The target is Holliday junction resolvase.

Target sequence: MSRQKAKGTAFETQTVRYFRDRIDDPEGMIHREALHGTKDEGDIKGLYIGGRSVVLECKAHRRFALADWLEQAHQEAANAGADYGMVVFKRPGAGEKSMGDQYVLMDLNTLARLAGAVEGDGDE

Starting binder sequence: MEEKLSKEEMIKILKELIKEVQERIKEISGMSPEELKKEYRKSNPFGVPKKGMDKEILKLKKNYEEIKKRKSESILKQLLFTLYKLLEEVEKE

In silico complex, binder last:
């Protein structure tokens, strides 16, 4: 239990550092959300794509639970009032030196909205 | 259809917001609106919706209240280019 929590916290910290190193953020607005009891608004905030806000959920688990993770990220985005919720998750064998190789999970509807799709989910 | 803003209202809000973002970028980096437009023409910005543009415009205006607190030229330019693309789409209507 504590080893898994420590891996998750380290992964979040590495992820924030990755973005801060590559995005102009002198105010430190890209940040980890509270270390304790962080359940409602995602692990990482302060990211924007085309002026649209993104919250990230970070997963350093060995076993993938993609559907559950994505549902969690969407709920956290809704709670935060963010435009998008996405998951950053650990690629087996990728360490801190290869943080750019970690995986990002979003559903197809989210990708379509980033590309400019009309009326979102499923085009129904 | 239950759009709350007319085409004319959307254009007005977009032009006002574009001006604010341009001024903010000039404060940070000194880039002129003309230089920014030139960069935009070379860029491939993210898409914008063709329906519900009034909601998108209001959401971007709200997001700008937080973004303007930053000194990040890159984040501001991404917002600006989205606004440019929105203005083009609204004016096509």
């Amino acid at each position: 239990m504590s080893r898994q929590k420590a891996k998750g916290t380290a992964f979040e910290t590495q992820t924030v550092r990755y973005f801060r190193d590559r995005i102009d953020d002198p105010e430190g607005m890209i940040h980890r959300e509270a270390l304790h009891g962080t359940k409602d608004e995602g692990d990482i905030k302060g990211l924007y794509i085309g002026g649209r806000s993104v919250v990230l959920e970070c997963k350093a688990h060995r076993r993938f639970a993609l559907a559950d993770w994505l549902e969690q990220a969407h709920q956290e985005a809704a709670n935060a009032g963010a435009d998008y919720g996405m998951v950053v998750f650990k690629r087996p064998g990728a360490g801190e030196k290869s943080m750019g190789d970690q995986y990002v999970l979003m559903d197809l509807n989210t990708l379509a909205r980033l590309a400019g799709a009309v009326e979102g989910d499923g085009d129904e | 259809m239950e759009e709350k803003l007319s085409k004319e209202e959307m254009i007005k809000i977009l032009k006002e917001l574009i001006k604010e973002v341009q001024e903010r970028i000039k404060e940070i980096s000194g880039m002129s609106p003309e230089e920014l437009k030139k960069e935009y023409r070379k860029s491939n910005p993210f898409g914008v919706p063709k329906k519900g543009m009034d909601k998108e415009i209001l959401k971007l205006k709200k997001n700008y209240e937080e973004i303007k607190k930053r000194k990040s030229e890159s984040i501001l330019k991404q917002l600006l280019f989205t606004l440019y693309k929105l203005l083009e789409e609204v004016e096509k209507e």

All structures and outcomes here are computer predictions, with nothing measured in a laboratory.

## Position 66

What does E66D do in the binder's third helix?

Predicted binding is about the same. The starting binder cannot be placed reliably on the target, and although D66 hydrogen-bonds to target Y48, the start remains the reference, the best design so far.

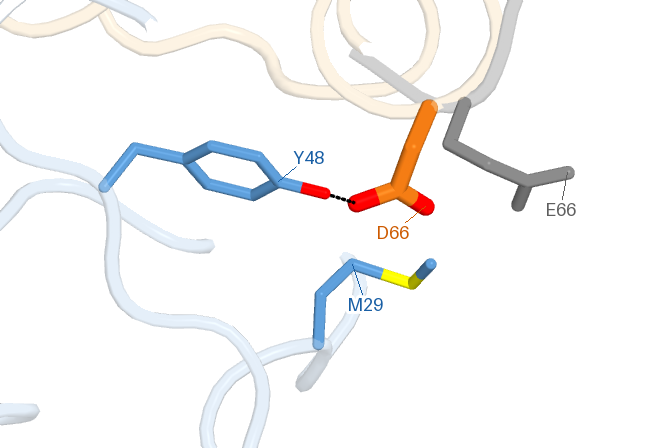
E66D is shown near target M29 and Y48, with the old side chain gray, the new one orange and target residues blue. Each close-up shows one of several predicted models, with close polar atoms joined by dashes; only those that persist from model to model count as bonds in the text.

## Position 70

And R70Y, in the loop after that helix?

Computed binding goes up, and this design becomes the reference. R70 has no dependable placement for comparison, but Y70 rests against target M29. An aromatic ring probably suits that nonpolar side chain better than a charged arginine does.

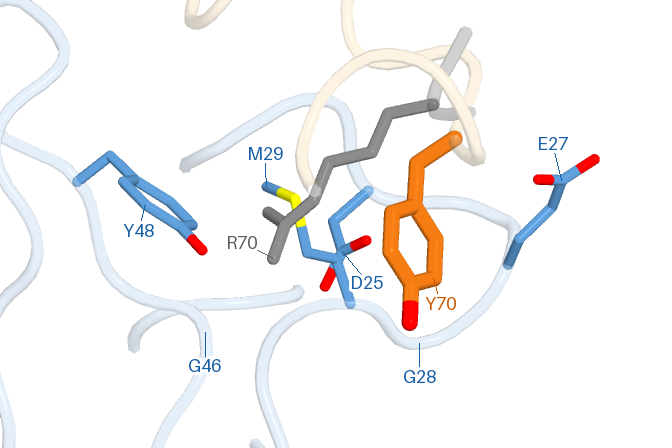
R70Y is shown with target E27, G28, M29 and Y48.

## Position 48

Does the loop substitution V48S matter?

It is computed to be neutral and is not kept. Valine and serine both only graze target R52 and G116, so polarity here seems to matter little.

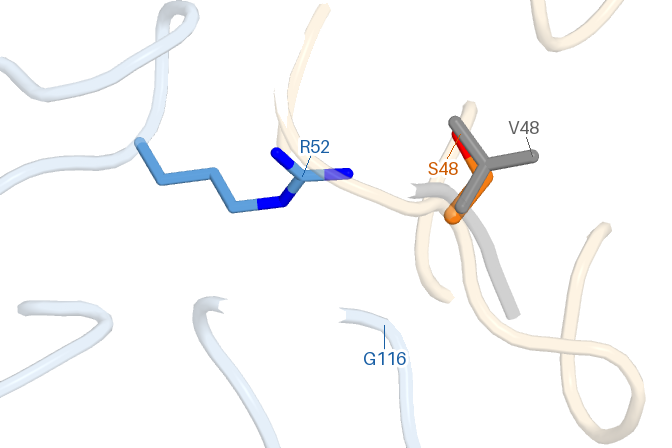
V48S is shown beside target R52 and G116.

## Position 72

What happens when S72G removes a loop side chain?

Predicted binding holds steady, so the reference stands. Serine's hydrogen bond to the backbone of target D24 is lost, while binder K71 gains a backbone hydrogen bond to target E27. The two changes may cancel.

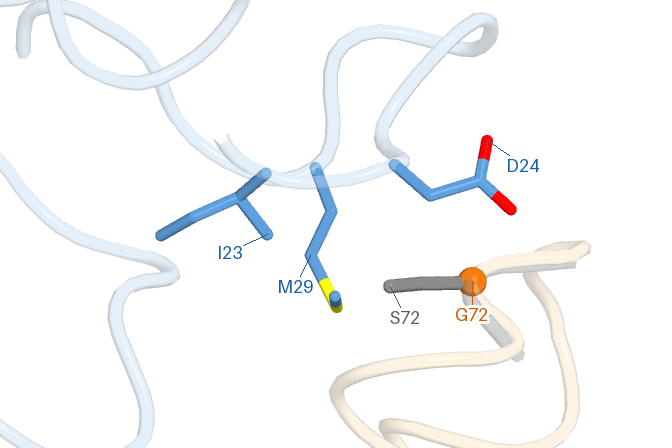
S72G is shown with target I23, D24 and M29.

## Position 71

How does the neighboring K71R fare?

Computed binding hardly moves, and lysine stays. K71 lies against target E27, whereas arginine contacts target D24 and P26 and forms a salt bridge with D24. The positive side chain appears to trade one acidic neighbor for another.

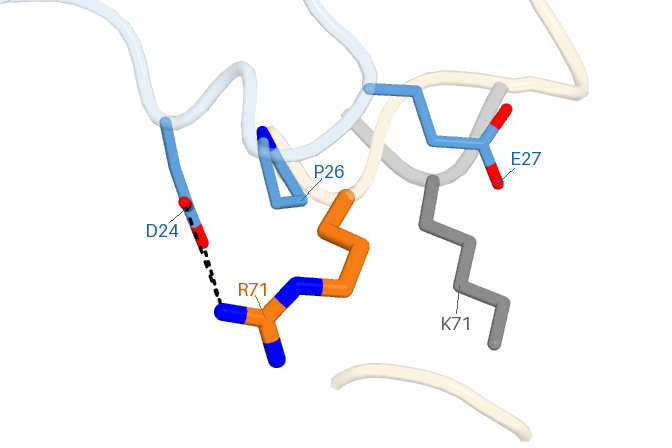
K71R is shown with target D24, P26 and E27.

## Position 47

What comes of G47S, in the loop before the third helix?

Predicted binding is essentially unchanged, and the substitution is dropped. Glycine only brushes the target, while serine makes a backbone hydrogen bond to target R52, bonds to the backbone of A115 and touches G116. Binder F46 also meets target G50. The contacts do not explain the lack of benefit.

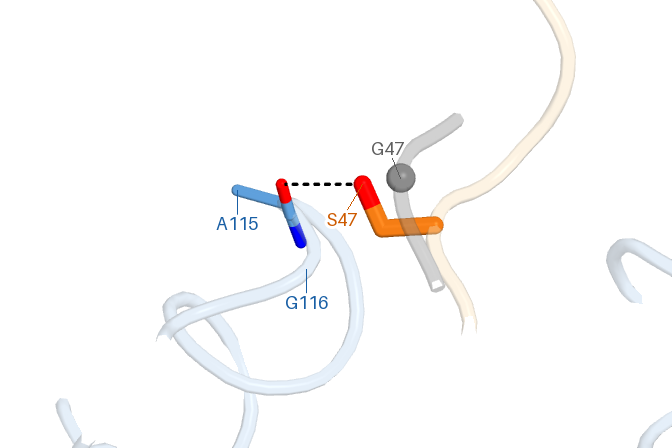
G47S is shown beside target A115 and G116.

## Position 72 again

What about S72V?

Predicted binding is much stronger, and V72 joins Y70 in the reference. In place of serine's hydrogen bond to the target D24 backbone, valine nestles against target I23, D25 and M29. Binder K71 gains its backbone bond to target E27 too, but that also happens with the neutral S72G. The likelier cause is therefore valine's branched nonpolar side chain covering I23 and M29.

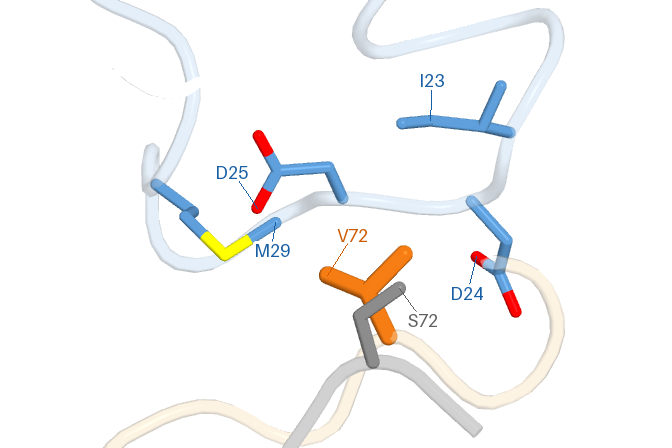
S72V is shown with target I23, D24, D25 and M29.

## Position 41

Does R41L, in the second helix, have an effect?

Computed binding stays level, and arginine is retained. Neither side chain makes lasting contact with the target, which probably explains the indifference.

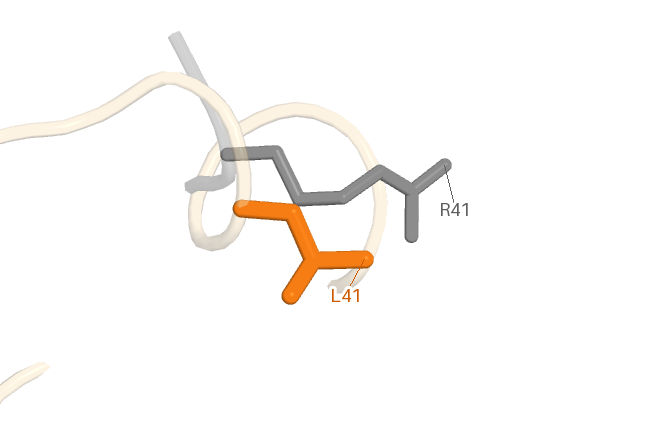
R41L is shown with no target residue close enough to draw.

## Positions 56, 62, 70 and 78

What do E56D, K62E, Y70M and Q78D do together?

The combination is computed to be strongly unfavorable and is discarded. D56 keeps the salt bridge to target R52, and position 62 has no persistent contact either way. M70 still touches target M29 and adds Y48, but the shorter D78, in the fourth helix, loses glutamine's hydrogen bond to the target G50 backbone.

Elsewhere, binder I67 gains contact with target G51, while binder V72 leaves target M29, and binder G47 and K71 lose backbone bonds to target R52 and E27. Added negative charge may also suit this acidic site poorly, but no single substitution can be blamed.

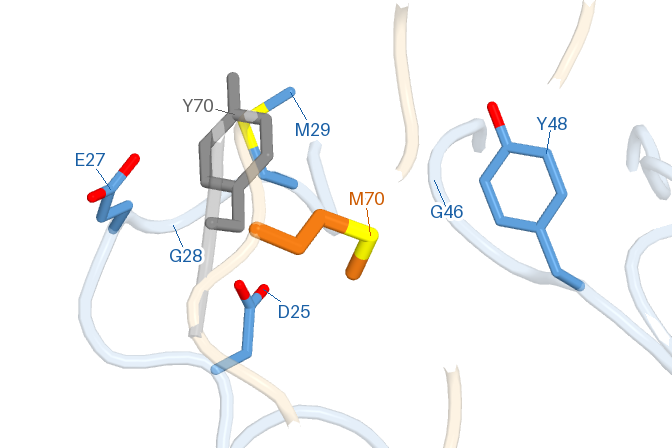
Y70M is shown with target E27, G28, M29 and Y48.

## Position 67

How does the third helix take I67N?

Computed binding goes down sharply, so isoleucine stays. I67 sits against target Y48, and with asparagine the binder can no longer be placed reliably. This suggests that nonpolar contact with the tyrosine ring anchors the interface.

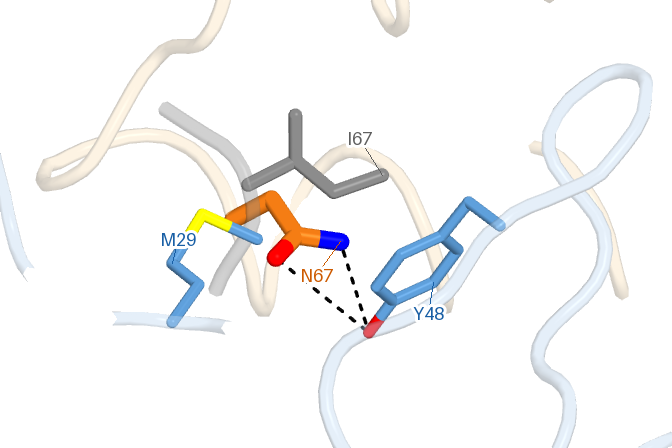
I67N is shown beside target M29 and Y48.

## Position 75

And I75Q, in the fourth helix?

Predicted binding is weaker, and the reference is unchanged. Like isoleucine, glutamine touches target I23, M29 and Y48, and it adds a hydrogen bond to the Y48 backbone. That bond probably does not repay the cost of burying a polar amide in a hydrophobic patch.

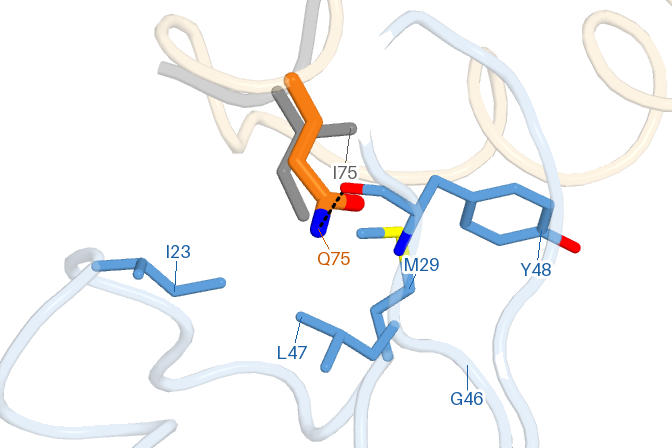
I75Q is shown with target I23, M29 and Y48.

## Position 56

What follows when E56N removes a charge from the third helix?

The substitution is computed to be neutral and is not carried forward. A salt bridge to target R52 becomes a hydrogen bond, so an uncharged polar partner seems sufficient.

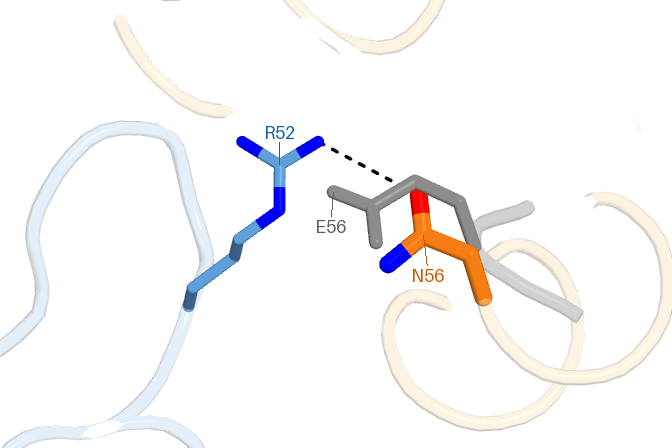
E56N is shown beside target R52.

## Position 46

What does the loop substitution F46A change?

Predicted binding is much the same, and F46 remains in the reference. The ring's contacts with target I49 and G50 give way to glancing ones with L114 and A115, and binder G47 loses its backbone bond to target R52. These interactions appear dispensable.

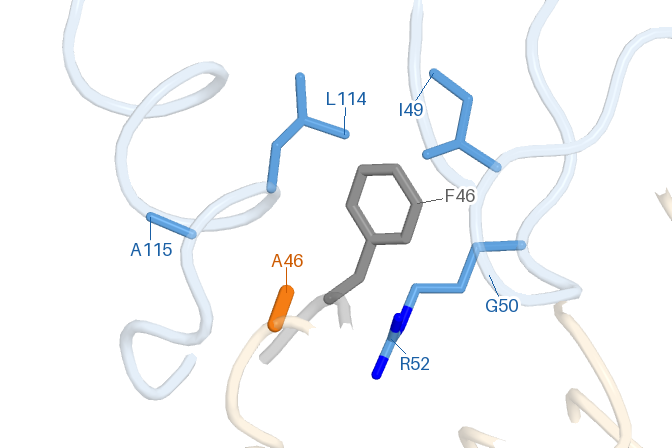
F46A is shown with target I49, G50, R52, L114 and A115.

## Positions 46, 47, 50 and 56

How do F46S, G47E, K50R and E56Q fare together?

The set is computed to be favorable, and all four enter the reference. S46 gives up phenylalanine's contacts. E47 lies against target G116 and V118, replacing glycine's backbone bonds to target R52 and L114. Where lysine only skims target V118, R50 presses against it, pairs with it backbone to backbone and forms a salt bridge with target E119.

Q56 hydrogen-bonds to target R52 in place of the salt bridge, and binder Q78 settles against target G50. A closer grip on the target's V118 loop plausibly explains the gain, though no substitution is tested alone.

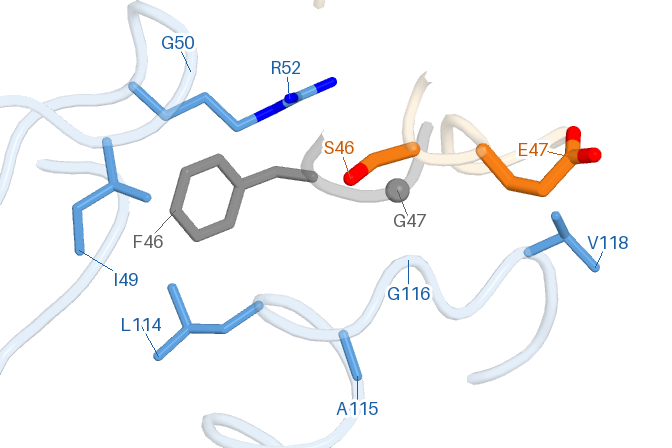
G47E and F46S are shown with target I49, G50, R52, G116 and V118.

## Position 49

What is the effect of P49M in the same binder loop?

Computed binding goes down, so proline stays. It makes only faint contact with target R52, A117 and V118, whereas methionine leans on A117 and E119. However, binder E47 and R50 both lose hold of target V118, including the backbone pairing. Proline's rigidity may keep those neighbors in position.

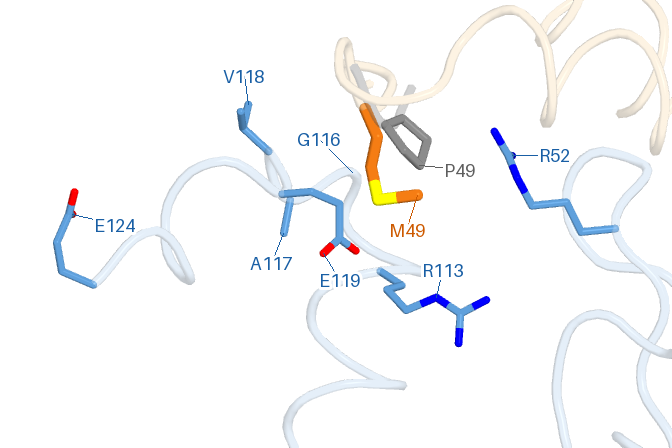
P49M is shown with target R52, A117, V118 and E119.

## Positions 47, 49, 55 and 82

What about the aromatic set E47F, P49F, K55Y and T82Y?

Predicted binding is far weaker, and none is kept. F47 retains target G116 but loses V118, F49 reaches target R113 and E119, and position 55 still has no stable contact. Y82 lies against target G50 and R52, without threonine's hydrogen bond to the G50 backbone.

Binder R50 also loses its backbone pairing with target V118, and binder K59 and Q78 lose their packing against target D83 and G50. The broken pairing echoes P49M, but the four effects cannot be separated.

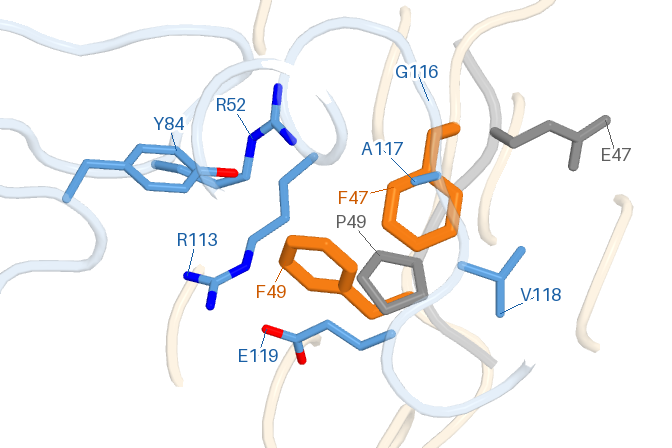
E47F and P49F are shown with target R113, G116, V118 and E119.

## The best design and what the target wants

The best design carries F46S, G47E, K50R, E56Q, R70Y and S72V. Its predicted binding is far stronger than the start's, and its interface is modelled with confidence.

Final binder sequence: MEEKLSKEEMIKILKELIKEVQERIKEISGMSPEELKKEYRKSNPSEVPRKGMDKQILKLKKNYEEIKKYKVESILKQLLFTLYKLLEEVEKE

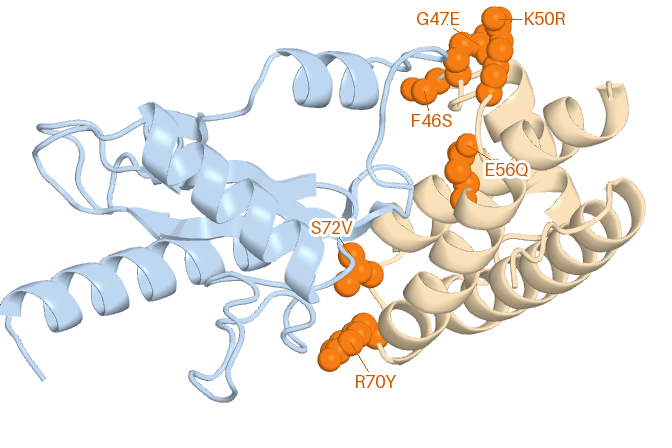
The whole final complex is shown with the target pale blue, the binder pale orange and the side chains that differ from the start as orange spheres.

Above all, the predictions favor nonpolar cover for target I23, M29 and Y48. The binder supplies it with isoleucines at 67 and 75, an aromatic ring at 70 and a compact valine at 72.

Around that patch, they favor polar partners. Binder N63, Q78 and T82 hydrogen-bond to the backbone at target G50 and G51, while binder L60 and L79 cover G51. Binder K59 pairs with target D83, and either an acid or an amide at binder position 56 serves target R52. Binder E47 and R50, with P49 between them, engage the target loop from G116 to E119.

The predictions argue against polar amides at binder positions 67 and 75, bulky replacements for P49, and combinations that loosen the hold on target G50. An extra hydrogen bond or salt bridge alone does not guarantee stronger predicted binding.